Antibody variants against a bacterial ROF superfamily protein

The target is a bacterial protein of the modulator of Rho-dependent transcription termination (ROF) superfamily.

Target sequence, whose residues are named without a prefix: MLDCDKHDYIEIVCLYRYPLLLTLHNGDMLSGTAIDTRYNATRQECLVLQQQSTQQLLPLSQIRQLKVTVDNPHLQQLIF

Starting antibody Fv, with heavy (H:) and light (L:) chains each numbered sequentially: VH: QITLKESGPTLVKPTQTLTLTCTFSGFSSSDSSPSASWIRQPPGKALEWLASINIFSFKYYNPSLKSRLTVTKDTSKNQVVLTMTNMDPVDTATYYCARIHGGGLAYWGQGTLVTVSS VL: DIQMTQSPSSLSTSVGDRVTITCRASQDIMDVLAWYQQKPGKAPKLLIYDADKLQSGVASRFSGSGSGTDFTFTISSLQPEDVATYFCQQLFTFEGTFGQGTKLEIK

Here is the predicted structure of the unmutated complex.
């Protein structure tokens, strides 16, 4: 499902708490800060995404593209 | 092919609450969840984003109007609903619902003109 | 929040001419910018997304370029049906801020 290089980048954005802009396979867009990864009730690996005072679990399988919205030494975008 | 249509009152008195409904049609699957952005345009003026609700029911509001706005959705009816309180003549505008697909608002309703007048 | 400054505010030119419209963002928005066409009494129509990608069903005379803060929208050869107001929109933040518009007319 997600290769090793992509998992490494997901860990990086969570470690540094990068703000993200995400495009989903269904065409939706959303933004938030990467916090962690977690499995949901249906055993899907999810990104924990924080928007202000709320958190959202976003299945990694639904992400088409991730952009990091701050300058950083690791990545600008990841295409899934 | 997805289509969107706004419905609601076209005339509202000052201080009243406006409720607009965006109805989606043309979905090929019951798995589709409604998501929409509400945008308004005063006559001859620029577009102004008001509120959005995504497929996970996360809600986003224009900070300058947040105290007056509520966006909700009813997945069973394929509807997104906007409520705007304490209407004023300066709120006279065409109100649109629209849906993001990919990198932009690819689907728009035809818009509904709401006039706020005594 | 992110301000979008669009120029010119109006433009009058001839059929067949090249048209250029610019948008400037108050901060770096990467390539997360869309261009819309709006004819009187109609909803906006998406033409360009991600700064330079043509929306399906849109004529190839329309194009966009730029990244960061400075963006350009171009009509390579103006047609009579292109008379409209054009808007840019940033989608980098949840606000989705629009430019003030450029009214395009034919002489």
């Amino acid at each position: 499902m997600l290769d090793c290089d992509k998992h490494d980048y997901i860990e990086i954005v969570c470690l540094y708490r990068y703000p993200l802009l995400l495009t989903l396979h269904n065409g939706d867009m959303l933004s938030g800060t990467a916090i962690d990864t977690r499995y949901n009730a249906t055993r899907q690996e999810c990104l924990v995404l924080q928007q202000q005072s709320t958190q959202q679990l976003l299945p990694l399988s639904q992400i088409r593209q991730l952009k990091v919205t701050v300058d950083n030494p690791h990545l600008q975008q990841l295409i899934f | 092919q997805i289509t969107l249509k706004e419905s609601g009152p076209t005339l509202v008195k000052p201080t009243q609450t406006l409720t607009l409904t965006c109805t989606f049609s043309g979905f090929s699957s019951s798995d589709s969840s409604p998501s929409a952005s509400w945008i308004r345009q005063p006559p001859g003026k620029a577009l102004e984003w008001l509120a959005s609700i995504n497929i996970f029911s996360f809600k986003y509001y224009n900070p300058s109007l947040k105290s007056r706005l509520t966006v909700t959705k009813d997945t069973s009816k394929n509807q997104v609903v906007l409520t705007m309180t304490n209407m004023d003549p300066v709120d006279t505008a065409t109100y649109y619902c629209a849906r993001i697909h990919g990198g932009g608002l690819a689907y728009w309703g035809q818009g509904t003109l709401v006039t706020v007048s005594s | 929040d992110i301000q979008m400054t669009q120029s010119p505010s109006s433009l009058s030119t001839s059929v067949g001419d090249r048209v250029t419209i610019t948008c400037r963002a108050s901060q770096d928005i990467m390539d997360v910018l869309a261009w819309y066409q709006q004819k009187p009494g109609k909803a906006p129509k998406l033409l360009i997304y991600d700064a330079d990608k043509l929306q399906s069903g849109v004529a190839s005379r329309f194009s966009g370029s730029g990244s960061g803060t400075d963006f350009t929208f171009t009509i390579s050869s103006l047609q009579p049906e292109d008379v409209a107001t054009y808007f840019c929109q940033q989608l980098f933040t949840f606000e989705g801020t629009f430019g003030q518009g450029t009214k395009l007319e034919i002489k």

All structures and binding outcomes described here are computed predictions rather than measurements.

The first round makes the change H:G103->S, which likely ties on binding with the starting design, the initial reference. This CDR-H3 glycine only grazes M29, and serine grazes T23 as well. Elsewhere, L:D50 gains a salt bridge with K67 and L:F94 settles against M29, while H:F56 leaves L24. The shifts bring no net advantage, and glycine stays.

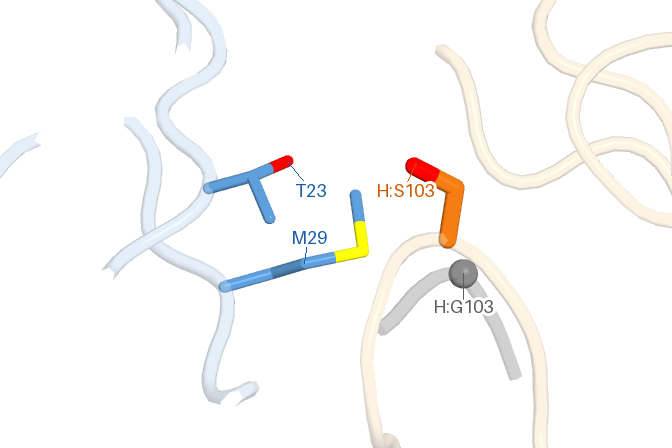
H:G103->S, with the old side chain in gray, the new one in orange and target residues T23 and M29 in blue. Only one of the repeated predictions is pictured each time, with dashes for its possible hydrogen bonds; the text goes by what most predictions agree on, which may be fewer bonds.

In the model, H:N54->Y makes the binder far less sticky toward the target. The asparagine, in CDR-H2, lies just within reach of L30. The tyrosine variant cannot be placed reliably on the target, so its contacts offer no explanation, though a large ring may simply not fit here. The change is dropped.

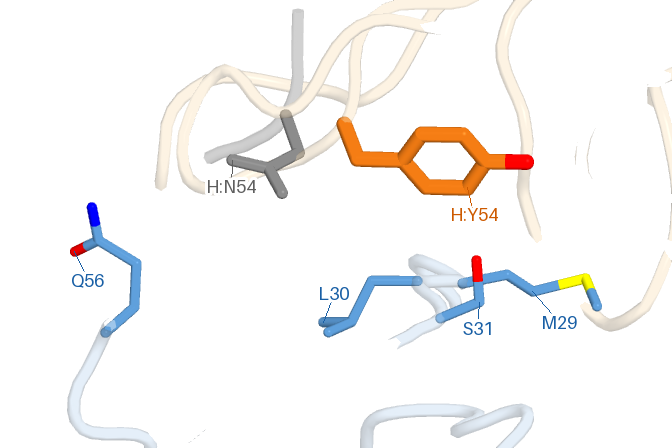
H:N54->Y with target residues M29, L30, S31 and Q56.

L:F94->M appears to boost predicted binding. Phenylalanine at this CDR-L3 position only brushes Q52, whereas methionine rests against L21 and M29. A flexible, unbranched side chain probably adapts to these two nonpolar residues more easily than a rigid ring. The variant becomes the reference.

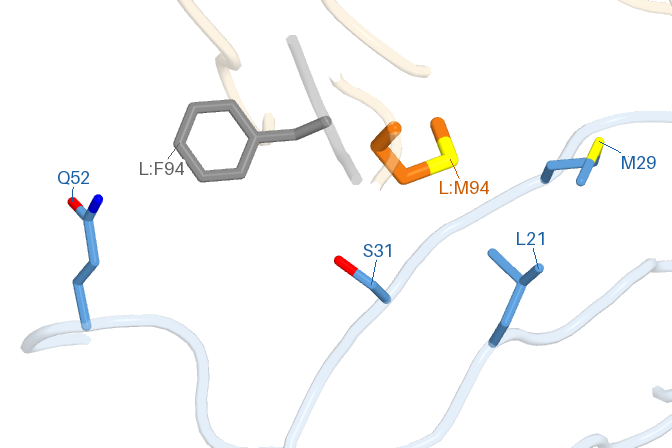
L:F94->M with target residues L21, M29, S31 and Q52.

Upon L:D50->L, the complex is predicted to form far less readily. The CDR-L2 aspartate makes only marginal contact with K67, and the leucine variant has no dependable placement. Opposite charges attract even without close contact, so losing a negative charge near the lysine is a plausible cause, though an unconfirmed one. Aspartate stays.

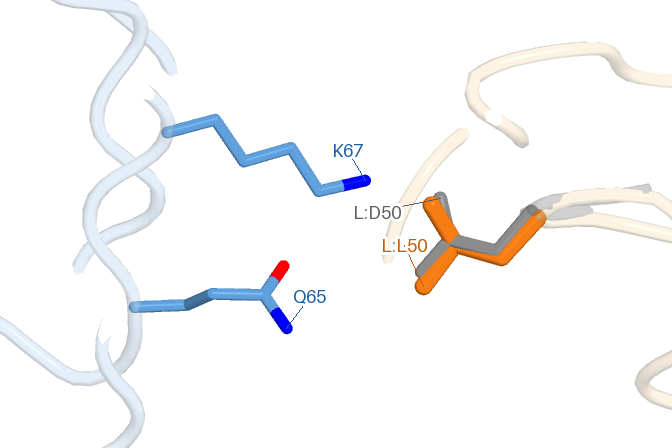
L:D50->L, with the variant laid onto the earlier design's pose, and target residues Q65 and K67.

All told, the H:N54->D variant is expected to bind the target far more strongly. Where asparagine only skims D28, M29 and L30, aspartate packs against L30 and hydrogen bonds to Q51. Its neighbor H:I55 trades a backbone hydrogen bond to D28 for contact with L30, H:F56 leaves L24, and H:R99 gains a salt bridge with D28. Unlike tyrosine, aspartate preserves the size of asparagine, and its strong hydrogen bond acceptors may help seat the loop. This variant, which also carries L:M94, becomes the reference.

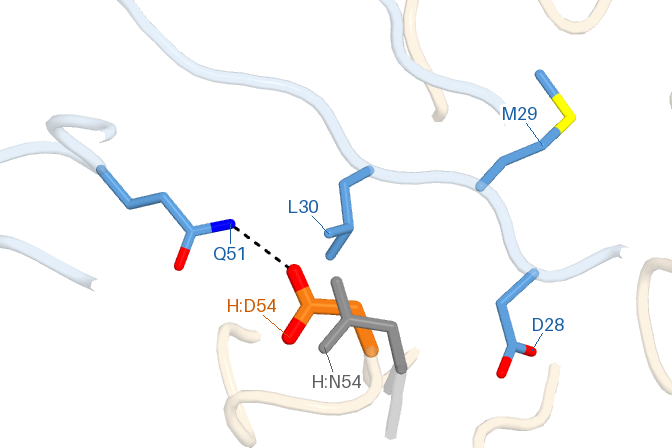
H:N54->D with target residues D28, M29, L30 and Q51.

Against the new reference, H:G102->Y likely ties on predicted binding. Both residues form a backbone-to-backbone hydrogen bond from CDR-H3 to G27. Tyrosine also lies against T23, H25, G27 and R64 and hydrogen bonds to the backbone of H25. Since all this adds no evident benefit, the shared backbone bond may be what matters here. Glycine is retained.

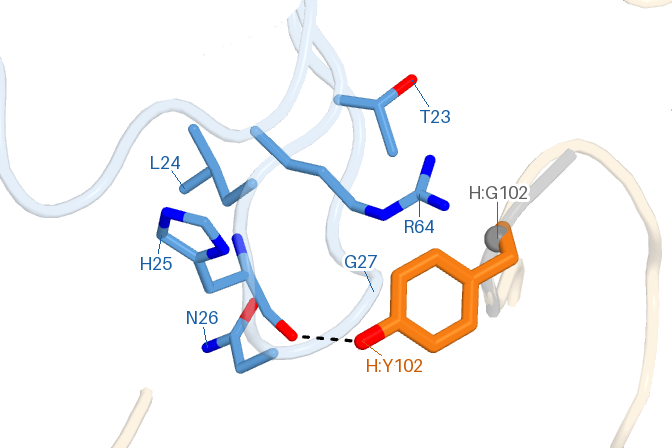
H:G102->Y with target residues T23, H25, G27 and R64.

As modelled, L:M30->D leaves the binder no more or less sticky. The CDR-L1 methionine touches K67 and Q76, while aspartate keeps only K67 and adds a salt bridge to it. H:S35 gains packing with D28 and L:M94 with L30, but H:I55 loses L30. The new ion pair may do no more than repay the lost contacts and the cost of shedding water. Methionine stays.

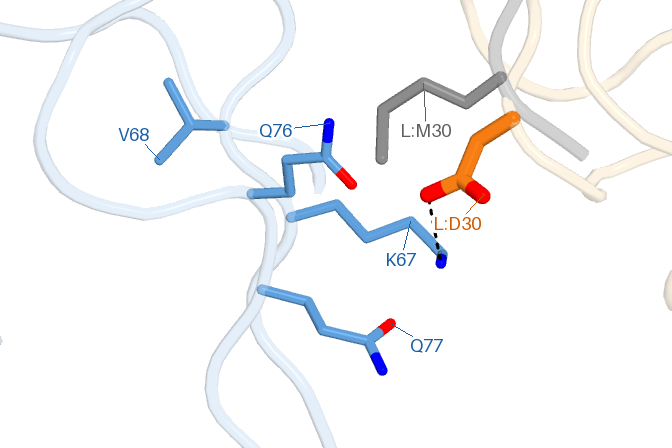
L:M30->D with target residues K67, V68, Q76 and Q77.

L:M94->I appears to compromise computed binding. Isoleucine gives up methionine's contacts with L21 and M29 and rests on S31 instead. Phenylalanine also misses that nonpolar pair, which suggests that shape matters as well as hydrophobicity: an unbranched chain seems to fit better than a branched one or a ring. The reference keeps methionine.

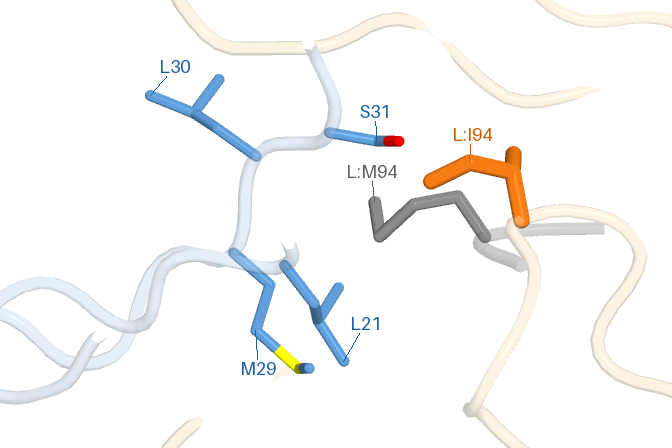
L:M94->I with target residues L21, M29, L30 and S31.

With H:D31->V, the complex is expected to form about as readily as before. Neither residue at this CDR-H1 position holds a steady contact with the target, which probably explains why exchanging a charge for a nonpolar group matters so little. Elsewhere, H:R99 gains a hydrogen bond to the backbone of N26, and L:M94 reaches L30. The change is not kept.

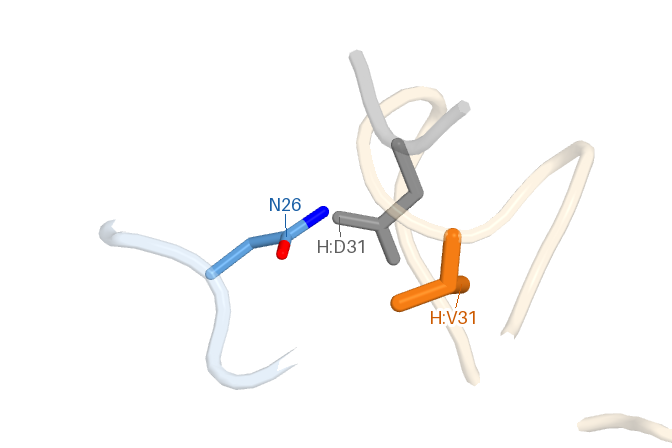
H:D31->V with target residue N26.

Overall, the H:Y60->H variant is predicted to bind much as the reference does. The CDR-H2 tyrosine makes glancing contact with S31 and Q51, and histidine with S31 alone. Both rings sit at the rim of the interface, where they seem to contribute little. Tyrosine remains.

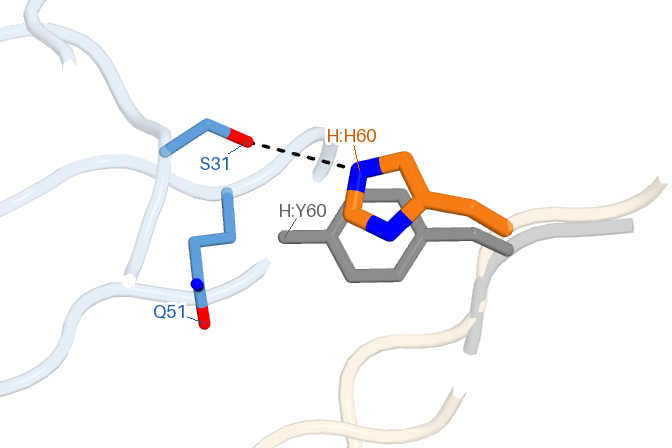
H:Y60->H with target residues S31 and Q51.

Against the reference, H:S35->E likely loses heavily on predicted binding. The CDR-H1 serine hydrogen bonds to D28, and glutamate replaces that bond with a negative charge close to the same carboxylate. Repulsion and the lost bond are the probable causes, and a new contact between L:M94 and L30 does not make up for them. Serine stays.

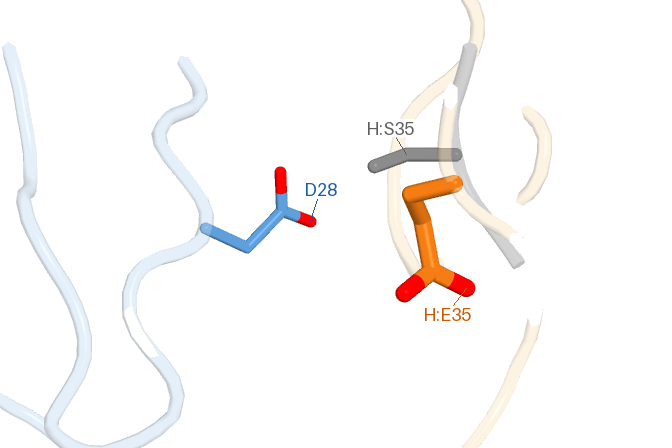
H:S35->E with target residue D28.

In the prediction, H:G103->F renders the binder about as sticky as before. Glycine scarcely meets M29, whereas phenylalanine spreads over L21, L22, T23, M29, Q65 and K67. Meanwhile L:M94 trades L21 for S31, L:M30 leaves Q76, and the hydrogen bond to the N26 backbone passes from H:H101 to H:R99. The ring may partly take over surface that was already covered. Like serine here, it is tolerated but not carried forward.

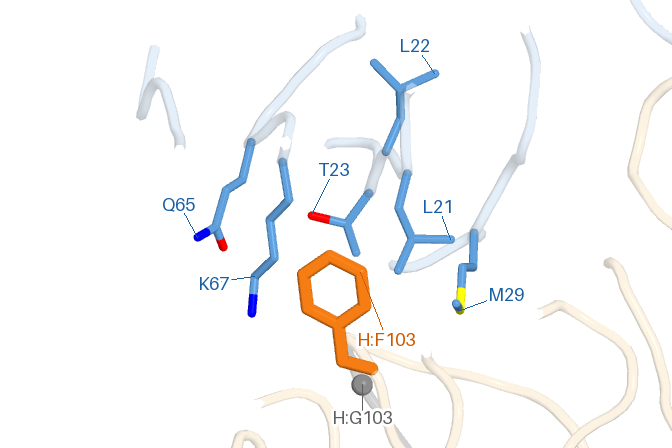
H:G103->F with target residues L21, L22, T23, M29, Q65 and K67.

H:I100->Y appears neutral for modelled binding. Both side chains lean on M29 from CDR-H3, so either an aliphatic or an aromatic surface seems adequate. Around them, L:M94 gains L30 as H:I55 loses it, H:H101 loses its bond to the N26 backbone, and L:M30 leaves Q76. Isoleucine is retained.

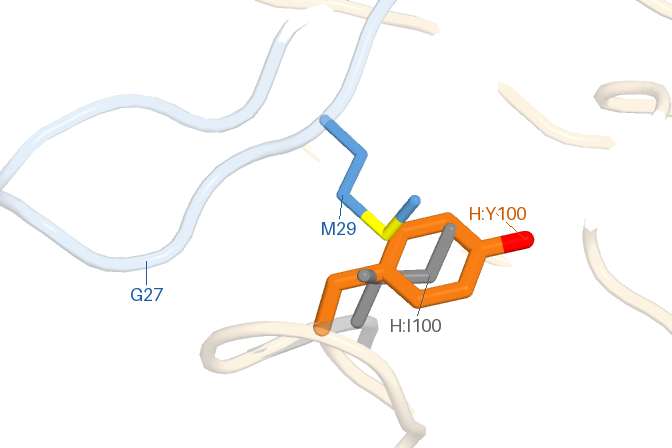
H:I100->Y with target residues G27 and M29.

Upon L:V32->L, the complex is predicted to form less readily. The CDR-L1 valine sits against L21, but leucine loses that contact and only brushes R64 and Q65. Nearby, L:M30 also loses its packing with K67. The longer side chain apparently cannot use the space that suits valine, and the change is dropped.

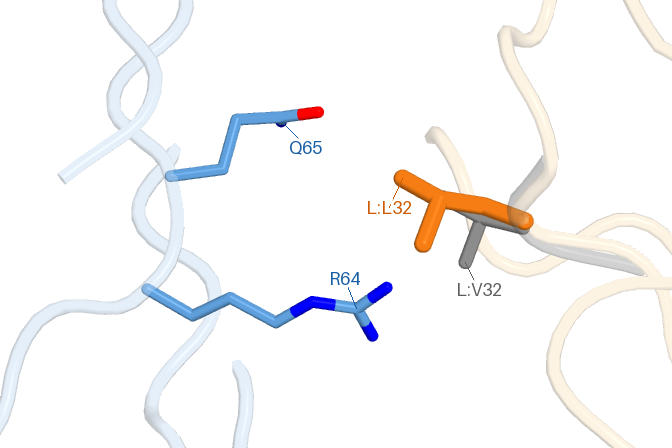
L:V32->L, with the old binder laid onto the new pose, and target residues R64 and Q65.

On balance, the H:F56->T variant is expected to bind more weakly. The CDR-H2 phenylalanine covers L30, Q56 and L58. Threonine keeps Q56 and hydrogen bonds to Q51 but reaches neither leucine, while H:I55 shifts from L30 to L24 and L:M94 picks up L30. The polar bond seems a poor substitute for the ring's broad nonpolar surface. Phenylalanine stays.

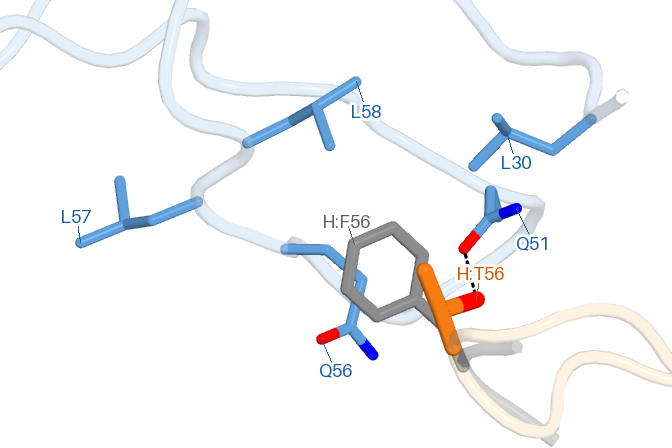
H:F56->T with target residues L30, Q51, Q56 and L58.

Against the reference, H:F58->V likely wins on predicted binding. Both residues at this CDR-H2 position contact Q51 and Q52, but with valine the neighboring H:K59 gains a backbone hydrogen bond to Q52. The smaller side chain may let the loop approach more closely. The gain comes even though H:F56 leaves L58 and L:M94 moves from L21 and M29 to S31, so those contacts are apparently dispensable in this setting. The variant becomes the reference.

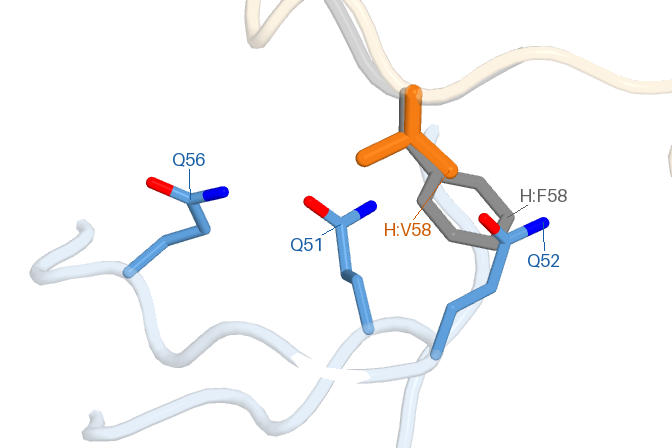
H:F58->V with target residues Q51, Q52 and Q56.

In the model, L:F92->R makes the binder neither more nor less sticky. The CDR-L3 phenylalanine rests on T69. Arginine keeps that contact and adds a hydrogen bond to the T69 backbone, and L:M30 also reaches T69. The extra bond may be worth little on a loop where water can supply the same partner. Phenylalanine remains.

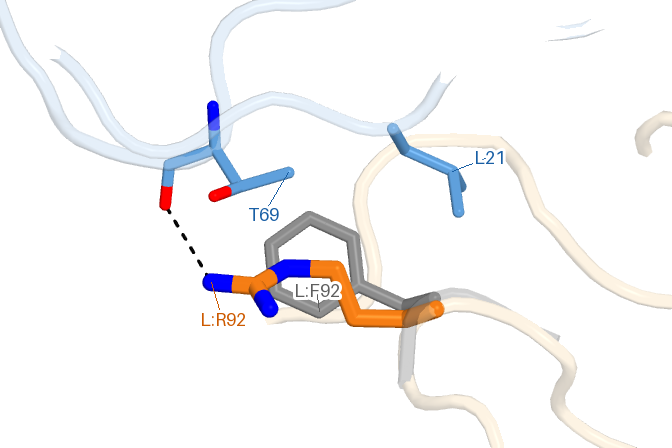
L:F92->R with target residues L21 and T69.

The best design overall combines L:F94->M, H:N54->D and H:F58->V. Its interface is modelled with confidence, and it is predicted to bind far better than the start.

Final sequence: VH: QITLKESGPTLVKPTQTLTLTCTFSGFSSSDSSPSASWIRQPPGKALEWLASIDIFSVKYYNPSLKSRLTVTKDTSKNQVVLTMTNMDPVDTATYYCARIHGGGLAYWGQGTLVTVSS VL: DIQMTQSPSSLSTSVGDRVTITCRASQDIMDVLAWYQQKPGKAPKLLIYDADKLQSGVASRFSGSGSGTDFTFTISSLQPEDVATYFCQQLFTMEGTFGQGTKLEIK

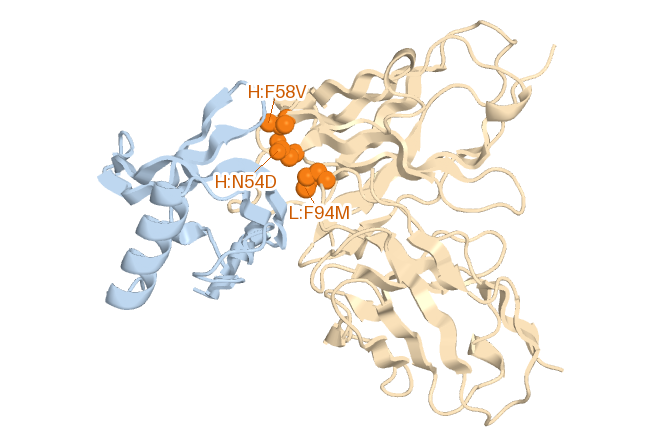
The whole final complex, with the target in pale blue, the binder in pale orange and the side chains that differ from the start as orange spheres.

The predictions favor a CDR-H2 that fits closely over L30, Q51, Q52 and Q56. That means a compact hydrogen bond acceptor at H:54, with aspartate the best tried, a large nonpolar ring at H:56, and the smaller valine in preference to phenylalanine at H:58. Target D28 is best met by a hydrogen bond donor and a positive charge, as H:S35 and H:R99 provide. CDR-H3 holds G27 through the backbone of H:102 and covers M29 with a hydrophobic side chain at H:100.

On the light chain, the predictions favor negative charge around K67, supplied by L:D50 and the untested L:D31, and a compact valine against L21 at L:32. Methionine fares best of the residues tried at L:94, although its partners shift with changes elsewhere.

The changes to avoid are a bulky ring at H:54, an acid beside D28, a nonpolar replacement for L:D50, a longer side chain at L:32 and a small polar one at H:56. Added contacts at H:102, H:103 and L:92, or a further salt bridge from L:30, bring no predicted benefit, so this target appears to reward fit at a few positions more than a larger contact surface.